# Tuning a nanobody against a winged helix protein

The binder covered a largely helical surface on a winged helix DNA-binding domain-containing protein from an Acidobacteriota bacterium. One helix supplied most of that surface, mixing hydrophobic side chains with acidic and basic ones, and nearby loops bordered it. All the structures and binding effects described here were computed, and none came from measurements.

Target sequence: MLIVLQTGSGLFVDFDRHLTSSARLSIVAALVNNDRLSFTELKARTGLADGNLHIQTKKLEEHGYLIKTKAPRGGRSVTFFHLSTEGLGAFELHIRKLQRILDARVTLPMPVSRVEYQDASRVW

Starting nanobody (VHH): EVKLVESGGGLVQPGGSLRLSCAASGSTRPFFIMGWYRQTPGKQRDLVADILLLGEADYGDSVKGRFTISRDNTKNTVYLQMNSLKPEDTAVYYCYGYSRSGSKYWGQGTQVTVSS

Numbering runs sequentially along each chain rather than following an antibody scheme. Every change was made in the binder, and each step was compared with the template, meaning the best design up to that point.

## 1. D50E+Y98R

Asp50 in CDR2 formed salt bridges with target Arg96 and Arg100, while Tyr98 in CDR3 rested against target Ile95. Carrying D50E+Y98R, the modelled complex appeared less stable than the template. No reliable binding pose emerged. A longer acid may have fitted poorly, or the new arginine may have disliked this basic neighbourhood, but the pairing left the cause open.

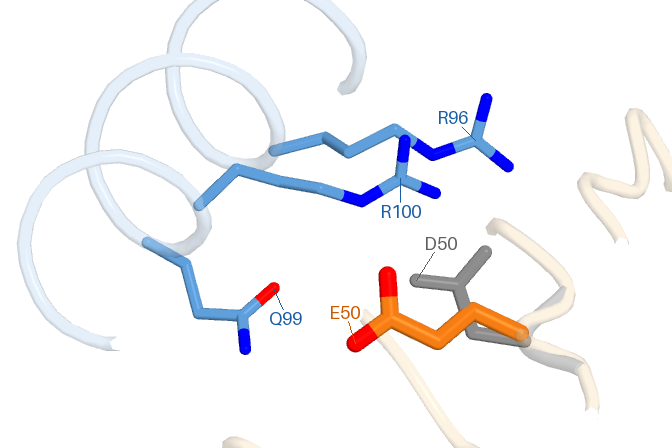
D50E overlaid on the template pose near target Arg96, Gln99 and Arg100, with the old side chain gray, the new one orange and target residues blue. Here and below, any dashes link polar atoms that lie close in one sampled model; only those that persist from model to model count as bonds in the text.

## 2. L52V+L53R

In CDR2, Leu52 lay against target Glu92, Leu93 and Arg96, and Leu53 touched Glu92 and hydrogen-bonded to it through the backbone. There was reason to expect weaker binding from L52V+L53R. The variant could not be placed with confidence. Valine's shorter reach was one plausible cost, though it could not be separated from the added charge.

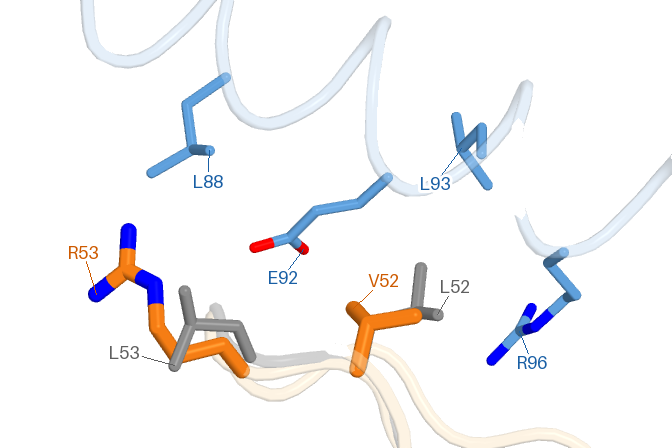
L52V+L53R overlaid on the template pose beside target Leu88, Glu92, Leu93 and Arg96.

## 3. L52Q

Here Leu52 alone was changed, at its seat among target Glu92, Leu93 and Arg96. Scoring L52Q suggested poorer binding, and the pose became uncertain. Glutamine is close to leucine in size but polar, so the site probably preferred a hydrocarbon surface. Even charged residues such as glutamate and arginine offer greasy stems to lean on.

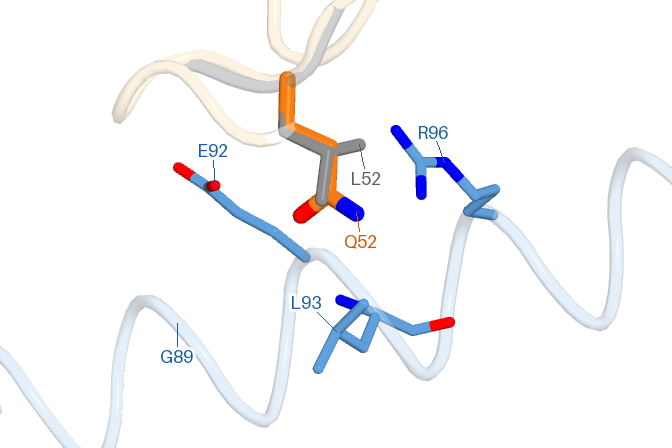
L52Q overlaid on the template pose near target Gly89, Glu92, Leu93 and Arg96.

## 4. I33T

Ile33 in CDR1 leaned on target Arg96. With I33T, the binder's predicted hold was neither tighter nor looser. Threonine only grazed target Glu92, and the binder lost both the Tyr98 contact with target Ile95 and the Lys104 salt bridge to target Asp103. Those contacts seemed dispensable, and the template was retained.

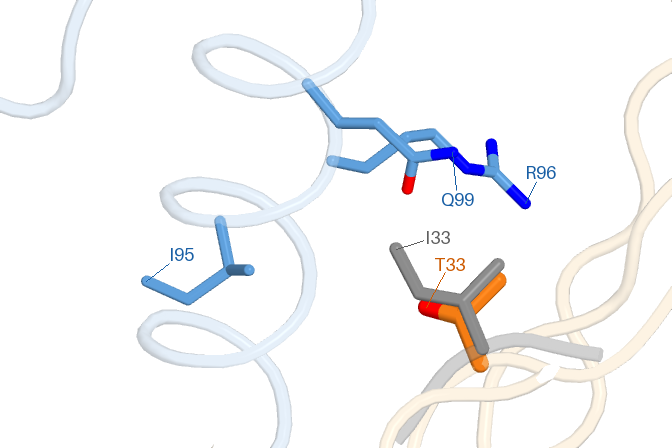
I33T with target Ile95, Arg96 and Gln99.

## 5. L52Y

This change put an aromatic ring where Leu52 met target Glu92, Leu93 and Arg96. Carrying L52Y, the computed complex appeared less stable than the template and had no dependable pose. The ring may have been too bulky or too flat for the space, suggesting that shape mattered along with hydrophobicity.

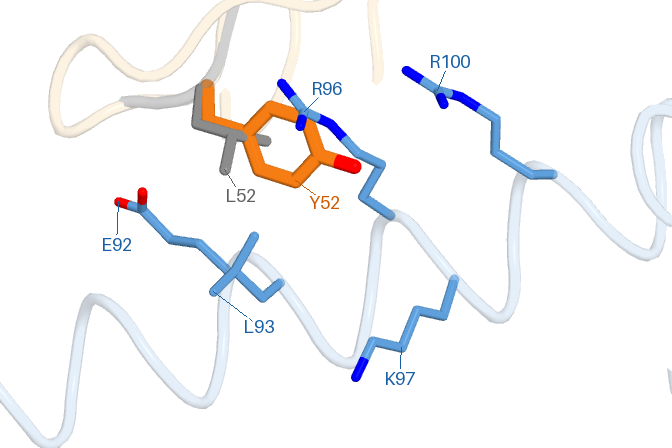
L52Y overlaid on the template pose among target Glu92, Leu93, Arg96, Lys97 and Arg100.

## 6. R29K+E56F+Y96F

Arg29 in CDR1 hydrogen-bonded to the backbone of target Val32 and Asn33. Glu56 in CDR2 made a backbone hydrogen bond to target Arg96, and Tyr96 in CDR3 brushed target Gln99. The three changes together were expected to weaken binding. No trustworthy pose was found. Lysine offers fewer hydrogen-bonding options than arginine, but no single change could be blamed.

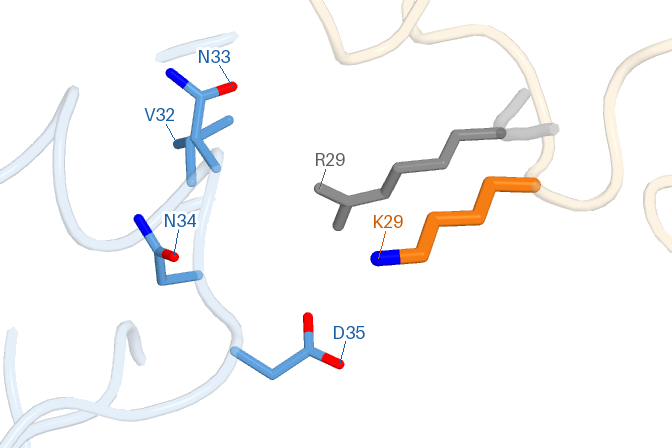
R29K beside target Val32, Asn33, Asn34 and Asp35.

## 7. L54R+A57L+Y96F

Leu54 in CDR2 nestled against target Thr85, Leu88 and Glu92, with a backbone hydrogen bond to the last. Ala57, also in CDR2, and Tyr96 only skimmed target Arg96 and Gln99, respectively. Scoring this trio suggested poorer binding, and its placement was unresolved. Putting a charge into Leu54's partly hydrophobic niche was a likely, though unisolated, cause.

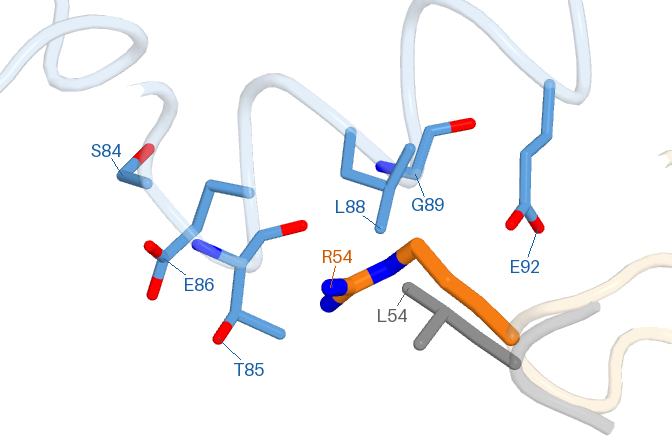
L54R overlaid on the template pose near target Thr85, Leu88, Gly89 and Glu92.

## 8. E56K

Glu56 held target Arg96 through a backbone hydrogen bond. Reversing its charge with E56K left the predicted grip about the same. Lysine kept that bond, which probably explained the tolerance, since a main-chain interaction needs no particular side chain. The change was not carried forward.

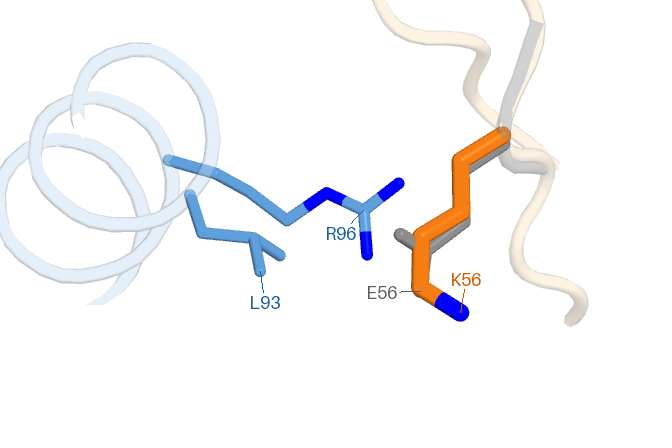
E56K with target Leu93 and Arg96.

## 9. L52N+D58H

Leu52 sat against target Glu92, Leu93 and Arg96, while Asp58 in CDR2 formed a salt bridge with target Arg100. Carrying L52N+D58H, the complex was predicted to be less stable than the template. Its geometry remained uncertain. A polar residue at position 52 echoed step 3, and removing the acid could have added to the cost.

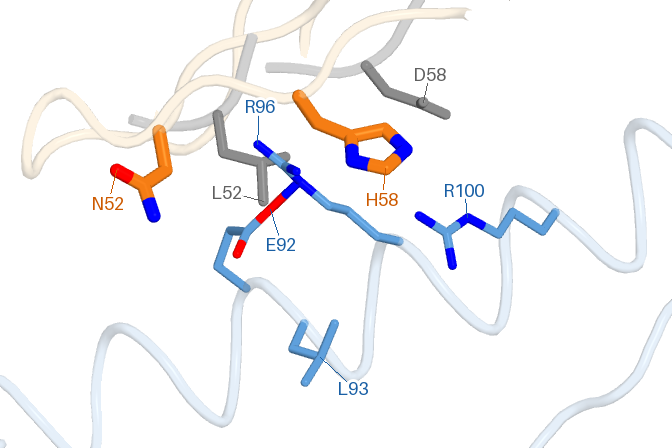
L52N+D58H near target Glu92, Leu93, Arg96 and Arg100.

## 10. A57V+S101N

Ala57 made only glancing contact with target Arg96, and Ser101 in CDR3 had no consistent partner. There was reason to expect stronger binding from A57V+S101N, and this variant became the template. Val57 still only grazed target Arg96, and Asn101 likewise found no lasting partner. The contacts did not explain the gain.

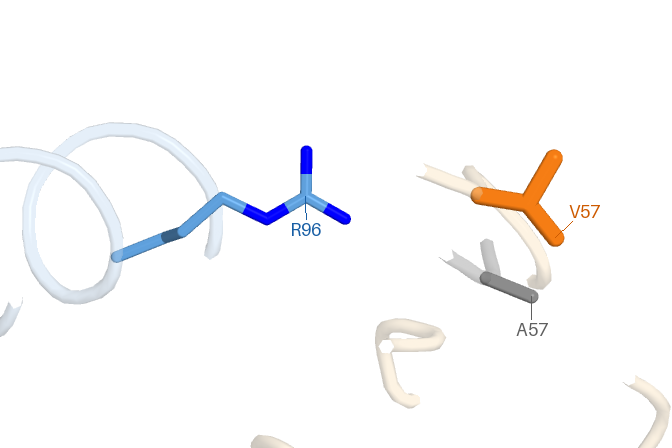
A57V beside target Arg96.

## 11. L54A

In the new template, Leu54 rested on target Leu88 and kept its backbone hydrogen bond to target Glu92. Scoring L54A suggested poorer binding, with no convincing pose. Alanine has the same backbone groups, so the missing hydrophobic bulk was the likely problem. That also fitted the arginine variant in step 7.

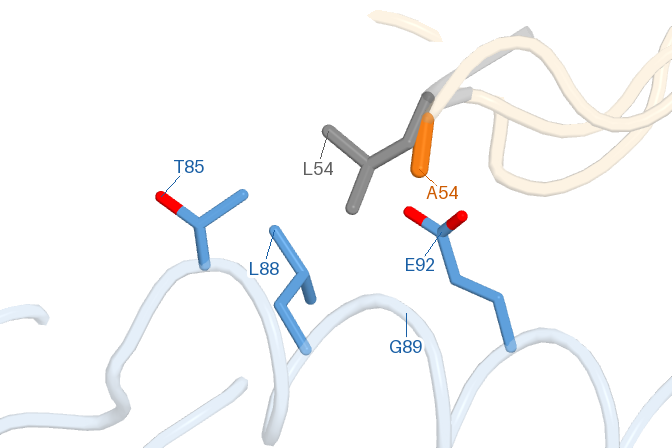
L54A with target Thr85, Leu88, Gly89 and Glu92.

## 12. R29K+L52Q

Arg29 now hydrogen-bonded to the backbone of target Val32, and Leu52 still met target Glu92, Leu93 and Arg96. With R29K+L52Q, the predicted hold was far looser. No credible pose remained. L52Q had already been unfavorable alone, and lysine may have compounded it, although the different template prevented a clean comparison.

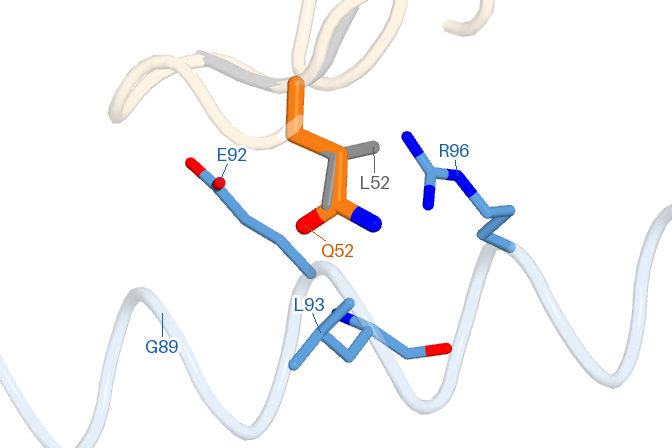
L52Q overlaid on the template pose beside target Gly89, Glu92, Leu93 and Arg96.

## 13. L53M+V57M

Leu53 made a backbone hydrogen bond to target Glu92, and Val57 lightly touched target Arg96. Carrying L53M+V57M, the modelled complex appeared about as stable as the template, which stayed in place.

Met53 lay against target Leu88 and Glu92 but lacked the hydrogen bond, while Met57 remained marginal. Binder Tyr37 gained a hydrogen bond to target Gln99, and binder Leu54 gained contact with target Glu92. Gains and losses may have cancelled.

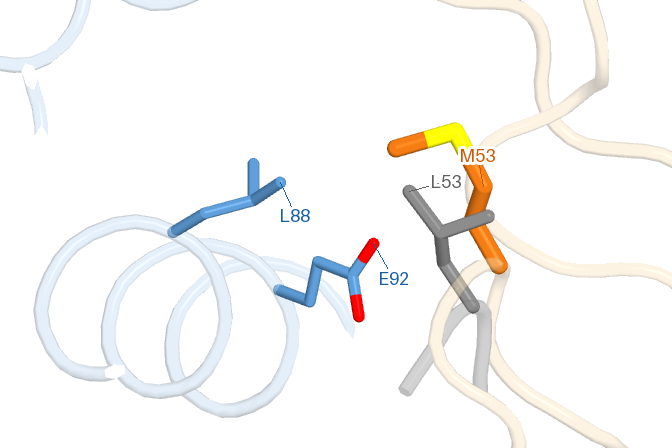
L53M with target Leu88 and Glu92.

## 14. L53Y+E56D+Y98I

Leu53 and Glu56 made backbone hydrogen bonds to target Glu92 and Arg96, respectively, and Tyr98 touched target Ile95. This combination was expected to strengthen binding, and all three changes entered the template.

Both backbone bonds survived. Tyr53 added contact with target Leu88, Asp56 added a salt bridge to target Arg96, and Ile98 met target Ile95 and Gln99. Binder Leu54 picked up target Glu92, while binder Lys104 lost its salt bridge to target Asp103. The shorter acid and the extra packing were both plausible contributors, but neither was tested alone.

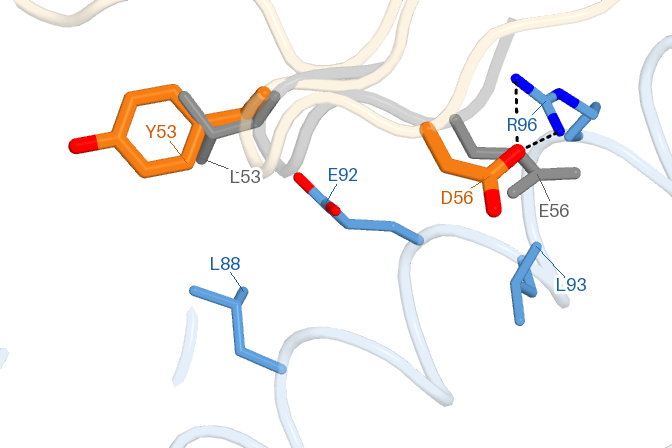
L53Y+E56D with target Leu88, Glu92, Leu93 and Arg96.

## 15. I33R

Ile33 now lay against target Ile95 and Arg96. Scoring I33R suggested poorer binding. The binder adopted a different pose, in which Arg33 formed a salt bridge with target Glu92 but sat close to the positive charge of target Arg96. Given that threonine had been tolerated, repulsion or excess length seemed a likelier cause than the loss of isoleucine itself.

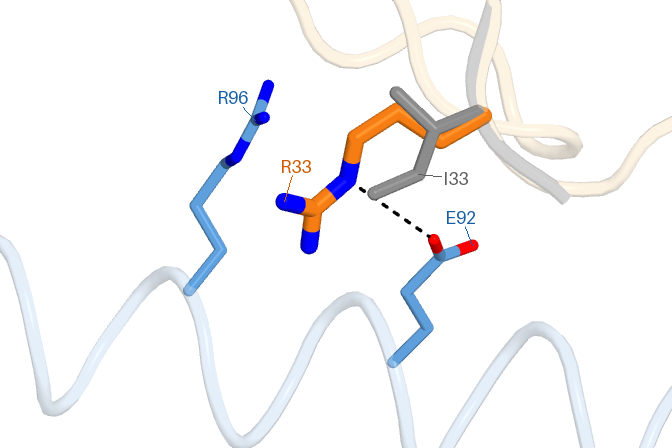
I33R near target Glu92 and Arg96, with the previous binder overlaid on the variant's pose.

## 16. I33E+D58Y

Ile33 contacted target Ile95 and Arg96, and Asp58 paired with target Arg100. With I33E+D58Y, the computed hold was far looser, and the binder could not be positioned reliably. Position 33 may have disliked either charge, with target Glu92 and Arg96 both nearby. However, tyrosine also could not reproduce the Asp58 salt bridge, so the effects remained entangled.

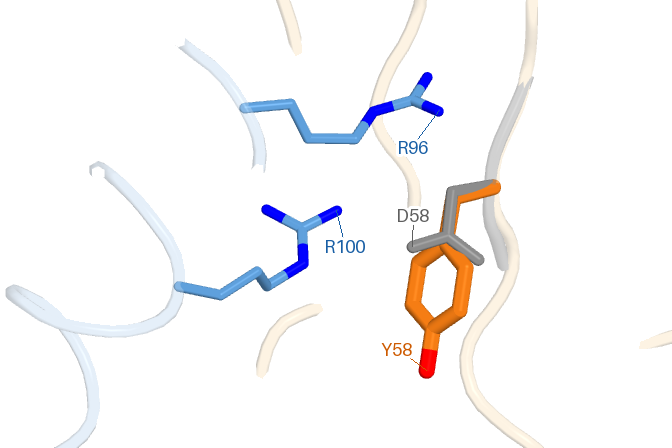
D58Y overlaid on the template pose beside target Arg96 and Arg100.

## 17. F32L

Phe32 in CDR1 pressed against target Val32, Phe91 and Glu92. Carrying F32L, the modelled complex appeared far more stable than the template, and the change was kept.

Leu32 retained target Phe91 and Glu92, gave up Val32, and reached Ile95 and Trp124. Binder Ile98 left target Ile95, and binder Arg100 traded its hydrogen bond to the target Val32 backbone for packing against that residue. A smaller, branched side chain probably fitted this hydrophobic patch better than a rigid ring.

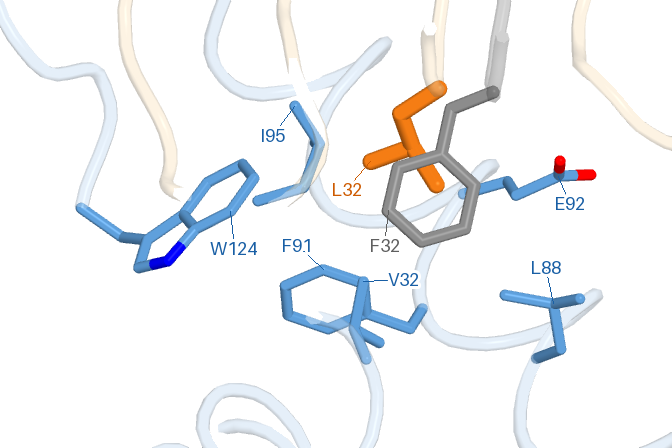
F32L among target Val32, Leu88, Phe91, Glu92, Ile95 and Trp124.

## 18. D50E

Asp50, still bridging target Arg96 and Arg100, was this time changed alone. There was reason to expect weaker binding from D50E.

Glutamate kept the salt bridges, and binder Lys104 gained contact with target Val123. However, binder Arg29 lost its hydrogen bond to target Val32, binder Ile33 lost target Arg96, and binder Leu52 lost target Leu93. The extra methylene probably nudged the surrounding interface out of register, which may also have contributed in step 1.

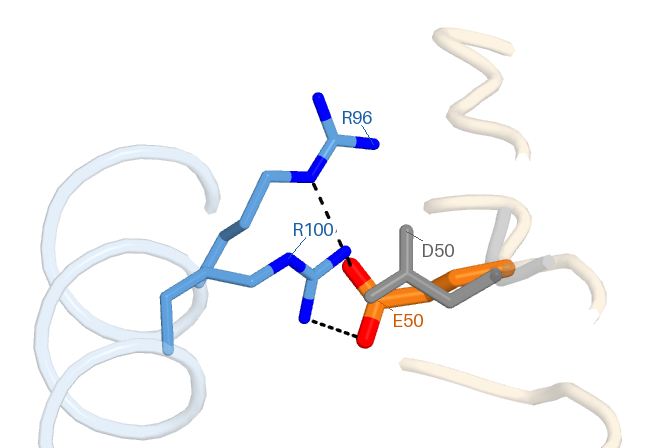
D50E with target Arg96 and Arg100.

## 19. L52A+D56Y

Leu52 touched target Glu92, Leu93 and Arg96, while Asp56 held target Arg96 by a salt bridge and a backbone hydrogen bond. Scoring L52A+D56Y suggested poorer binding.

Ala52 reached only target Glu92. Tyr56 kept the backbone bond but swapped the salt bridge for packing on target Arg96, a residue that binder Asp58 now leaned on and binder Ile33 no longer did. Reduced hydrophobic coverage and the missing charge could each have mattered.

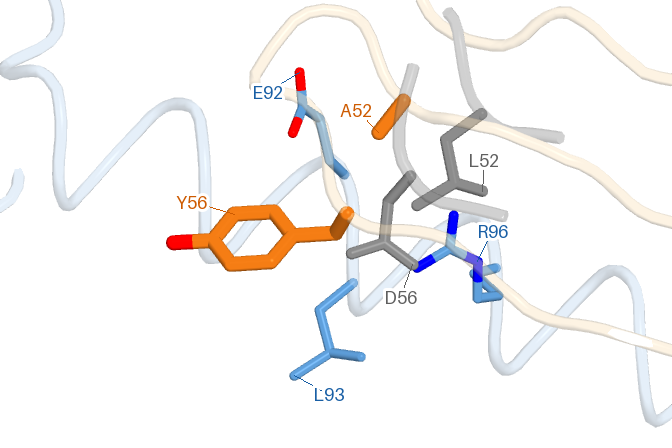
L52A+D56Y with target Glu92, Leu93 and Arg96.

## The final design and what the target wanted

The best design came from step 17 and carried F32L+L53Y+E56D+A57V+Y98I+S101N. It was predicted to bind far better than the start, with a confidently modelled interface.

Final sequence: EVKLVESGGGLVQPGGSLRLSCAASGSTRPFLIMGWYRQTPGKQRDLVADILYLGDVDYGDSVKGRFTISRDNTKNTVYLQMNSLKPEDTAVYYCYGISRNGSKYWGQGTQVTVSS

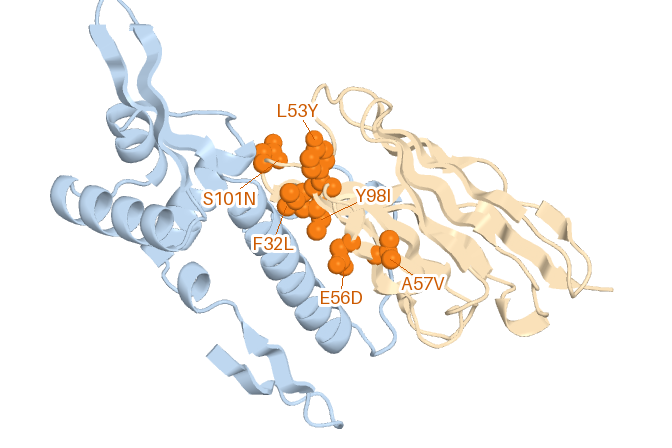
The whole final complex, with the target pale blue, the binder pale orange and side chains that differ from the start shown as orange spheres.

The predictions favored well-fitted leucines along the target helix: binder Leu32 at target Phe91, Ile95 and Trp124, Leu52 at target Glu92, Leu93 and Arg96, and Leu54 at target Thr85 and Leu88. Binder Tyr53 added cover over target Leu88, and positions 53 and 54 made backbone hydrogen bonds to target Glu92.

They also favored short acids facing target Arg96 and Arg100. Binder Asp50 had the clearest support, Asp58 was replaced only in combinations, and position 56 was more forgiving. Around this core, binder Arg29 engaged target Val32, Asn33 and Asp35, framework Tyr37 hydrogen-bonded to target Gln99 and Asp103, and CDR3 met the target loop from Arg122 to Trp124, though these contacts were not tested individually.

The changes to avoid, by these predictions, were polar or aromatic residues at binder position 52, trimming Leu54, lengthening Asp50, and placing arginine, or possibly any charge, at position 33.